Stepwise replacements in a nanobody against a DsrE family protein

The target is a DsrE family protein from Weissella soli.

Target sequence: MDVIFHIDETIKWPTVLSNLKHMNEWYKQTGTTGTIELLINGEAVEQAMKASDVNFTEMIDRNIKIAVCQNSLDQRQIAKEDLKDAVSLVVPSGVVELAIKQQQGYSYIKP

Starting nanobody (the binder), with both chains numbered sequentially: QVQLVESGGGLVQAGGSLRLSCAASGSIFRINQSGWYRQAPGKQRELVAVILSRGSTIYADSVEGRSTISSDNAKNTVYLQLSSLKPEDTAVYYCNAFVEYAGSPGLYEDYWGQGTQVTVSS

Computed backbone of the complex, before any changes:
């Protein structure tokens, strides 16, 4: 089962991190396999910067793939060099990534 | 499709060394992120080492100082060098890669190998 989580508001980080943890735990408990991706766009890209104290380490430990929207970075004048090393990829458009993954059979989750 | 094949596992004595290899084949434009995970009997799968998309590396505390992850992008191959091996390193080692497909720019998918057994005798 492939899932894509979506965050676009800074205030949602605690909820999104908790839900990602619980989804990974459910995968382990049930023997479910598949990709868990987090797509970050809008204001939430600010917490993907190295300067942010929001911790991405547990997502790497759980093999959660972290994607950031380039358009959202550009709108905020954030350079790729300023992103946490944990960011797996930068996609041209967050909404296009969401559409492509849903077309590929990913379940969409916005906490 | 993309396939990951691990090699280099086997039986080694404590204090010894192993080099694991993971060769990725198929319609690959690039490997964006890759790493090694392991699962010991009766335990959950755990991170060993990962190369992140911009080349930095993360190691689990249990192998820090005695492991090195590296890649050869021309060969689409990821390596894990383990040294000072201990019986608690006994596990199945799995390769993981986050891959961009050739011919479909911007299409990324996560792949796992079948695993290679490492057994460390005392």
């Amino acid at each position: 089962m492939d899932v894509i989580f979506h965050i676009d508001e800074t205030i949602k980080w605690p909820t999104v991190l908790s839900n990602l943890k619980h989804m990974n735990e459910w995968y382990k408990q049930t023997g479910t396999t598949g990709t868990i991706e987090l797509l970050i766009n809008g204001e939430a890209v600010e917490q993907a910067m190295k300067a942010s104290d929001v911790n991405f380490t547990e997502m790497i430990d759980r093999n959660i793939k972290i994607a950031v929207c380039q358009n959202s970075l550009d709108q905020r004048q954030i350079a790729k060099e300023d992103l946490k090393d944990a960011v797996s990829l930068v996609v041209p458009s967050g909404v296009v990534e969401l559409a492509i993954k849903q077309q590929q059979g990913y379940s969409y989750i916005k906490p | 499709q993309v396939q990951l094949v691990e090699s280099g596992g086997g039986l080694v004595q404590a204090g010894g060394s192993l080099r694991l290899s993971c060769a990725a084949s198929g319609s690959i434009f690039r490997i964006n992120q890759s790493g090694w995970y392991r699962q010991a009997p009766g335990k959950q799968r755990e991170l060993v080492a990962v190369i992140l998309s911009r080349g930095s590396t993360i190691y689990a505390d249990s192998v820090e100082g005695r492991s090195t992850i590296s890649s050869d992008n021309a060969k689409n191959t990821v390596y894990l060098q383990l040294s000072s091996l201990k019986p608690e390193d006994t596990a199945v080692y799995y390769c993981n890669a986050f891959v961009e497909y050739a011919g479909s720019p911007g299409l990324y998918e996560d792949y796992w190998g079948q695993g290679t057994q490492v057994t460390v005798s005392s």

All structures and outcomes here are computed predictions, and none has been tested experimentally.

1. The first step makes L107Y and D110N in binder CDR3. L107 grazes target I100 and Q104, while D110 lies against target T35 and forms a hydrogen bond to N63 and a salt bridge to K65. The pair gives a predicted gain and becomes the working design. Y107 packs against target Q104, N110 keeps all but the salt bridge, and binder N96 adds a hydrogen bond to target N63. That salt bridge appears dispensable, although neither replacement can be credited alone.

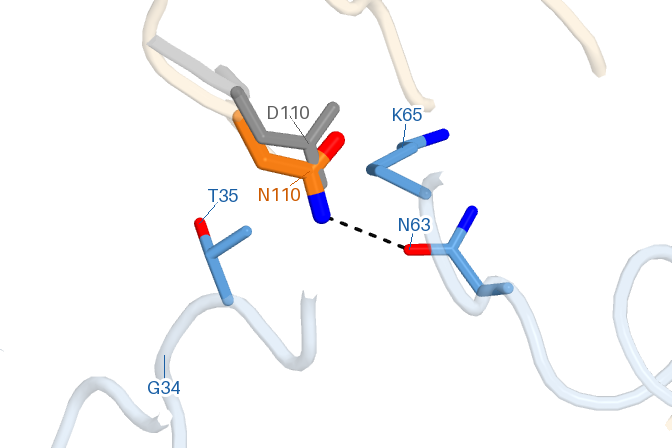
D110N near target T35, N63 and K65, with the old side chain gray, the new one orange and target residues blue. These views use one predicted model apiece and draw its polar contacts as dashes; the description keeps to bonds found in a majority of the models.

2. R54G and S56T alter CDR2, where R54 hydrogen-bonds to the backbone of target K84 and S56 to target D85. A large predicted loss follows, and the working design stands. The variant cannot be placed reliably on the target. Removing the arginine side chain or branching the serine could each disturb this polar patch.

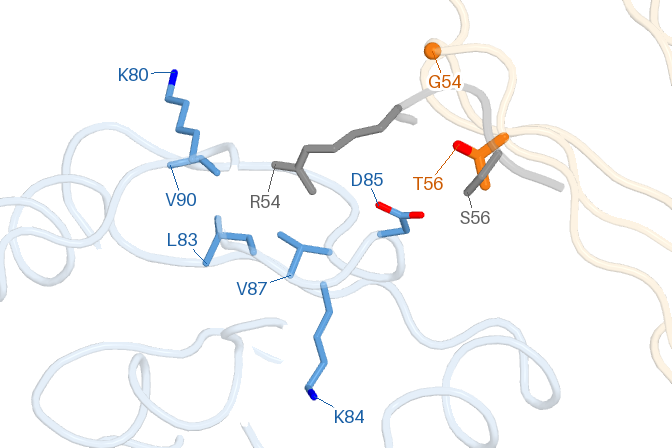
R54G and S56T overlaid on the earlier pose, near target K80, K84 and D85.

3. V50E replaces a CDR2 residue that only brushes target I60, and F98L a CDR3 ring resting on target K65, S88 and L89. The outcome is a predicted loss, so neither is kept. E50 forms a salt bridge with target K65, and L98 retains the ring's partners. Binder CDR3 picks up contacts, but framework Y37 and L47 lose theirs with target I60 and D61, and N96 its bond to target N63. These losses may outweigh the new charge pair.

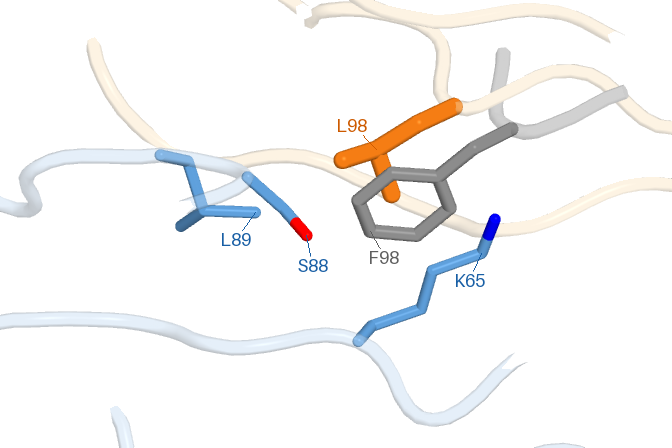
F98L beside target K65, S88 and L89.

4. V50I and S56Q enlarge two CDR2 residues, the valine at the edge of target I60 and the serine bonded to target D85. The pair is set aside after a large predicted loss. No dependable binding position emerges. Crowding is plausible, but either replacement could be responsible.

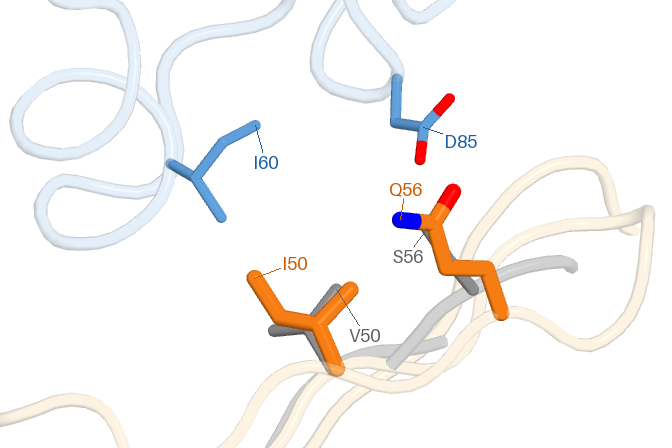
V50I and S56Q overlaid on the earlier pose, near target I60 and D85.

5. This step combines L52F, S53G, F98V and Y107D. In CDR2, L52 lies on target I60, D85 and A86, and S53 bonds to the backbone of target V87 and S88. In CDR3, F98 covers target K65, S88 and L89, and Y107 meets target Q104. The predicted loss is large, and all four are dropped. With so many contacts altered and the complex left uncertain, no single cause can be assigned.

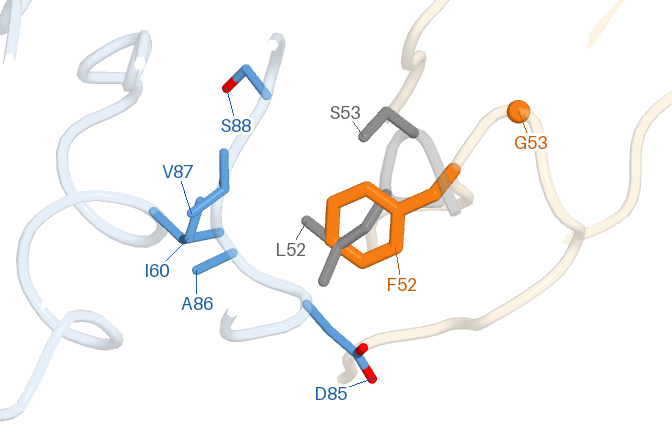
L52F and S53G overlaid on the earlier pose, near target I60, D85, V87 and S88.

6. S53Q lengthens the serine bonded to the backbone of target V87 and S88, and F98D replaces the ring on target K65, S88 and L89. Together they bring a large predicted loss and are discarded. The binder has no reliable placement. Glutamine may be too long to sit against that backbone, and aspartate offers little nonpolar surface.

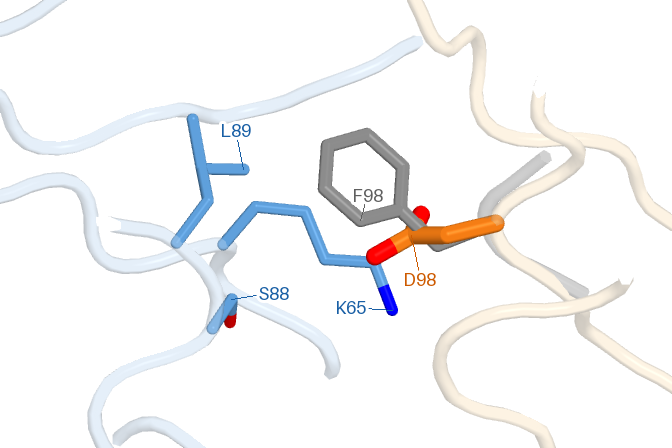
F98D overlaid on the earlier pose, near target K65, S88 and L89.

7. N96T changes a CDR3 residue that hydrogen-bonds to target N63 and K65. A predicted gain results, and T96 enters the working design. The threonine makes only slight contact with target N63, binder N110 loses its bond to that residue, and binder Q33 now packs against target S88. The contacts do not readily explain the gain, though threonine's preference for β-strands may help.

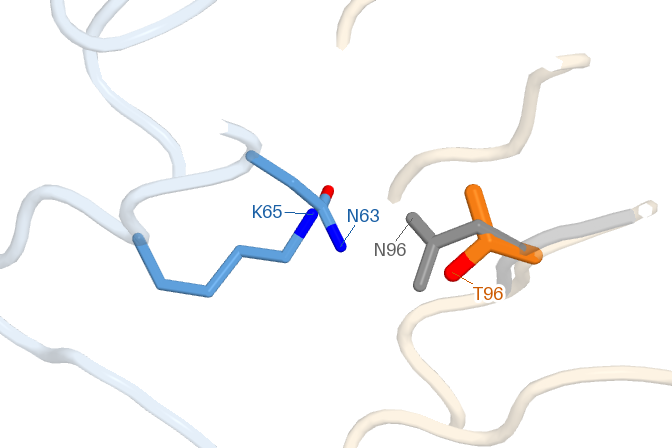
N96T beside target N63 and K65.

8. F98E puts an acid in place of the CDR3 ring on target K65, S88 and L89. It produces a large predicted loss, and phenylalanine stays. The variant lacks a credible docked position. Although a lysine is close by, this site probably needs a well-fitted hydrophobic surface more than an opposite charge.

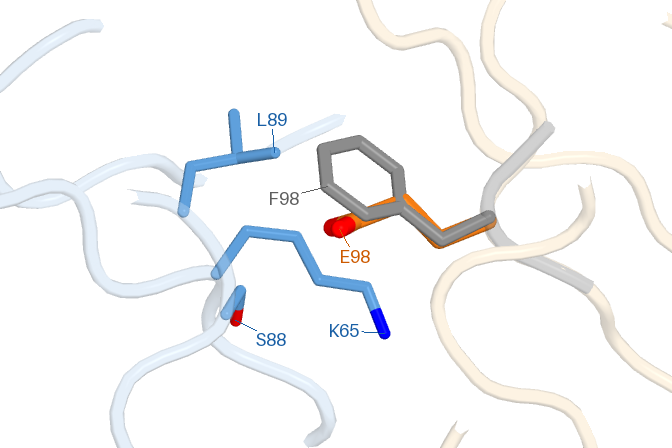
F98E overlaid on the earlier pose, near target K65, S88 and L89.

9. R54T shortens the CDR2 arginine, which in the current model bonds to the backbone of target K80. The working design is retained, as the predicted loss is large. The binder's position becomes uncertain. Threonine, like the glycine of step 2, presumably cannot match arginine's reach in donating hydrogen bonds to the target backbone.

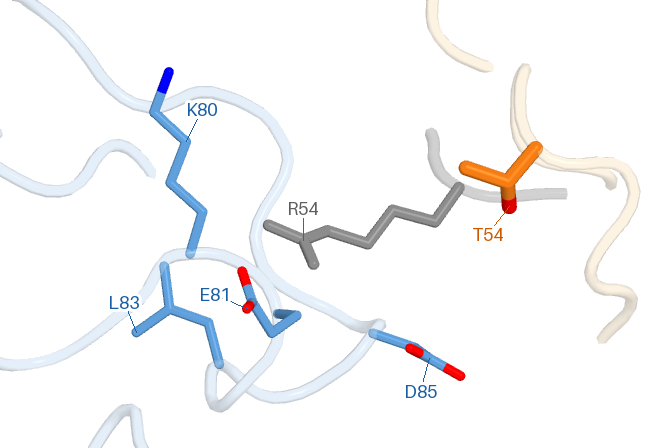
R54T overlaid on the earlier pose, near target K80, L83 and D85.

10. S56V removes the hydroxyl bonded to target D85, and Y107A the ring lying against target Q104. This amounts to a predicted loss, and both are reverted. V56 touches target D85 without a hydrogen bond, and A107 makes no lasting contact. Either missing interaction could account for the result.

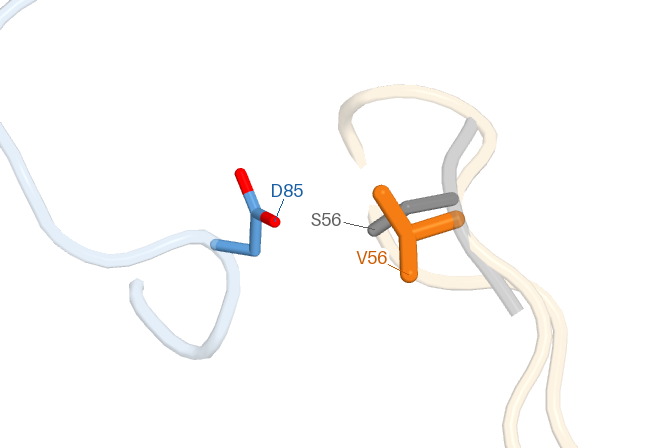
S56V beside target D85.

11. Q33N takes one methylene from a CDR1 residue that hydrogen-bonds to target K65 and S88 and packs against the latter. The result is a large predicted loss, so Q33 remains. No trustworthy complex is obtained. Since the amide is preserved, the shorter side chain probably fails to reach both partners.

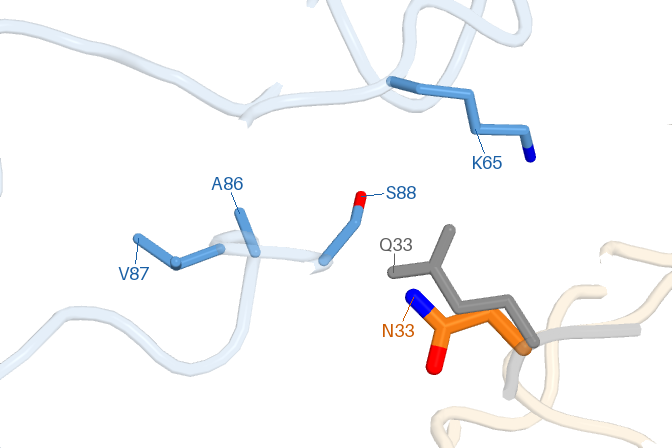
Q33N overlaid on the earlier pose, near target K65 and S88.

12. I58F enlarges a CDR2 residue that skims target I60, and F98Y adds a hydroxyl to the ring on target K65, S88 and L89. Neither is adopted, given a large predicted loss. The binding arrangement is unresolved. The hydroxyl may be poorly accommodated, but the added bulk at binder position 58 could equally be the cause.

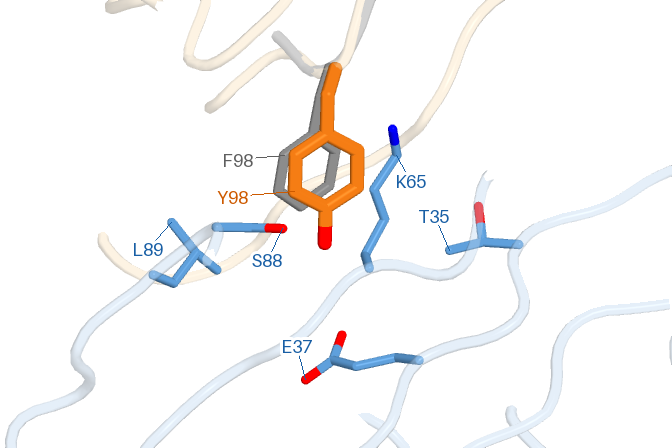
F98Y overlaid on the earlier pose, near target K65, S88 and L89.

13. Q33E charges the CDR1 residue bonded to target K65 and S88, while E109H replaces a CDR3 residue that currently has no stable partner. The two yield a predicted gain and join the working design. E33 forms a salt bridge with target K65 and keeps its S88 contacts, and H109 packs against and hydrogen-bonds to target Y106. Binder L47 and Y107 also reach target I60 and I100, respectively. Glutamate preserves the length that asparagine lacks, which probably helps, but the two contributions cannot be separated.

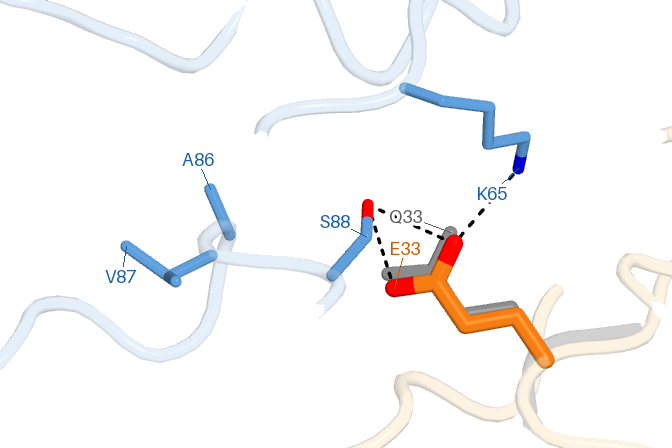
Q33E beside target K65 and S88.

14. Y108P replaces the CDR3 tyrosine resting on target L89. It incurs a large predicted loss and is not retained. P108 still touches target L89 and gains a backbone hydrogen bond to K101, and binder Q44 and Y107 add contacts. However, binder N32 and S53 each lose an interaction with target S88, and L47 leaves target I60. Proline may reshape the loop at the expense of these more central contacts.

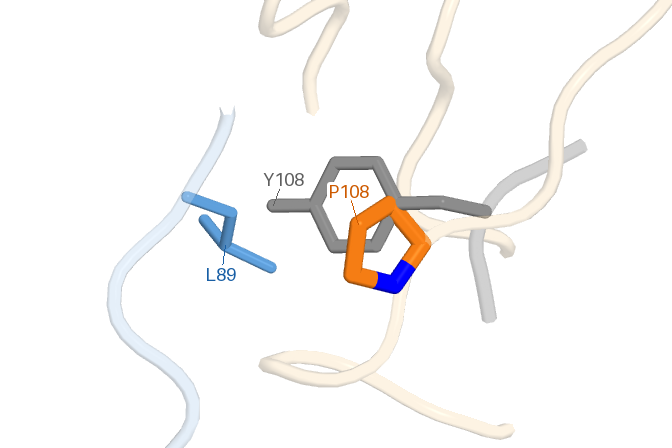
Y108P beside target L89.

15. L52M and R54F change the CDR2 leucine on target I60 and D85 and the arginine bonded to the backbone of target K80. A large predicted loss leaves the working design as it is. The binder shifts, with M52 on target D85 and S88 and F54 on target V87 and L89. Binder E33 gains a salt bridge to target R62, but N32 and Y37 lose their bonds to the backbone of target S88 and I60. Phenylalanine cannot make arginine's side-chain hydrogen bonds, which may release the loop, though L52M could contribute.

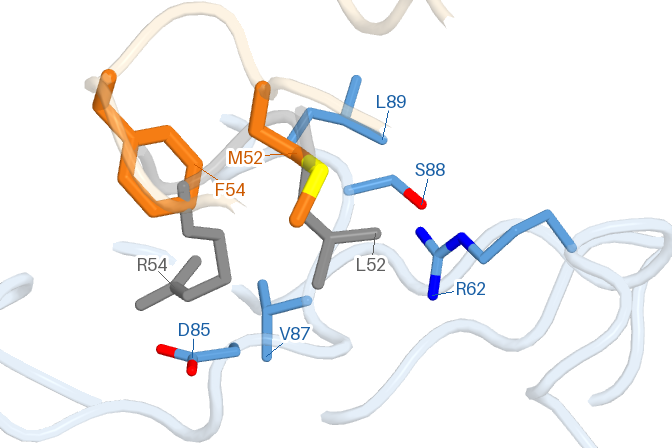
L52M and R54F near target D85, V87, S88 and L89, with the old binder overlaid on the new pose.

16. S104R replaces a CDR3 serine that has no persistent contact with the target. It is carried forward with a predicted gain. R104 has no persistent contact either, so the interface offers no explanation.

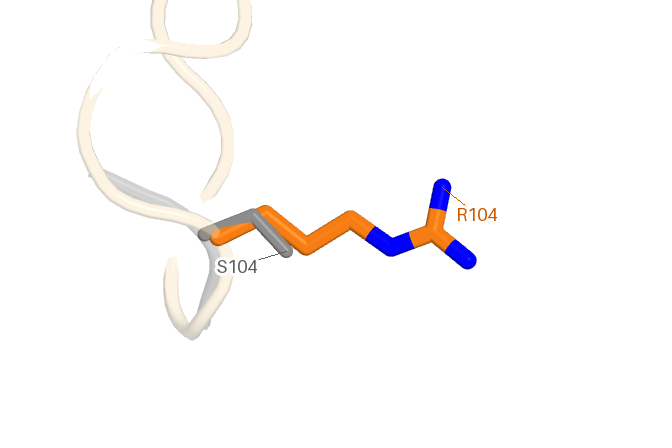
S104R, with no target residue close enough to be drawn.

17. I28V and F29S in CDR1 accompany V99I and Y101L in CDR3. Of the old residues, only Y101 meets the target, lightly, at Q104. The set gives a predicted gain and is kept. None of the new residues holds a contact, but binder R104 now hydrogen-bonds to target Q104, and binder Y107 and Y108 engage target K101 through packing and a backbone hydrogen bond, respectively. An indirect effect on loop shape seems likely, with no single replacement identifiable as its source.

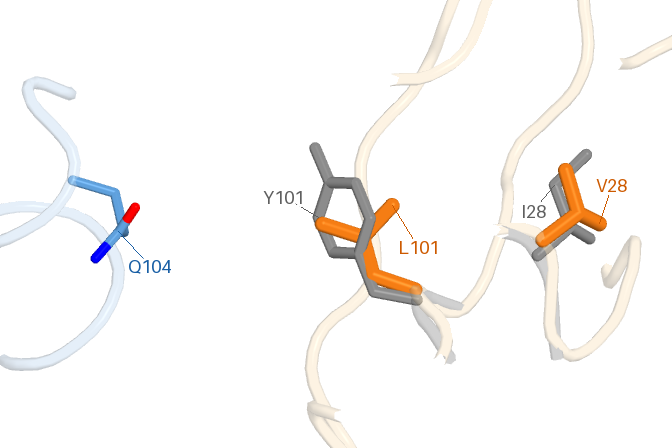
I28V and Y101L, shown with target Q104.

The design from step 17 is the best overall, with a large predicted gain over the start and a confidently modelled interface. It carries I28V, F29S, Q33E, N96T, V99I, Y101L, S104R, L107Y, E109H and D110N.

Final sequence: QVQLVESGGGLVQAGGSLRLSCAASGSVSRINESGWYRQAPGKQRELVAVILSRGSTIYADSVEGRSTISSDNAKNTVYLQLSSLKPEDTAVYYCTAFIELAGRPGYYHNYWGQGTQVTVSS

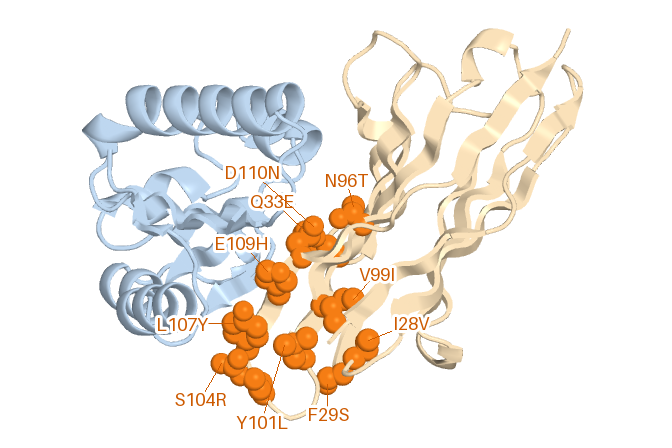
The final complex, with the target pale blue, the binder pale orange and side chains that differ from the start as orange spheres.

The predictions favor a binder centered on target K65 and S88, with a side chain of glutamine or glutamate length at binder position 33 and phenylalanine at 98. Along target K80 to S88, they favor the original CDR2: leucine at 52 for packing, small hydroxyl-bearing serines at 53 and 56, and arginine at 54, which in the final model bonds to the target backbone and pairs with D85. Support is strongest at binder positions 33, 54 and 98, each of which is also changed alone.

Around this center, binder N32 bonds to the backbone of target S88, while framework Y37, L47 and W112, with T96, hold target I60, D61 and N63. The favored CDR3 presents rings at 107 to 109 to target L89, I100, K101, Q104 and Y106, and accepts a neutral amide at 110. The predictions argue against shortening binder residue 33 or 54, placing an acid at 98 or proline at 108, and, less certainly, adding bulk to CDR2. A new salt bridge is not expected to help when it costs established packing and backbone hydrogen bonds.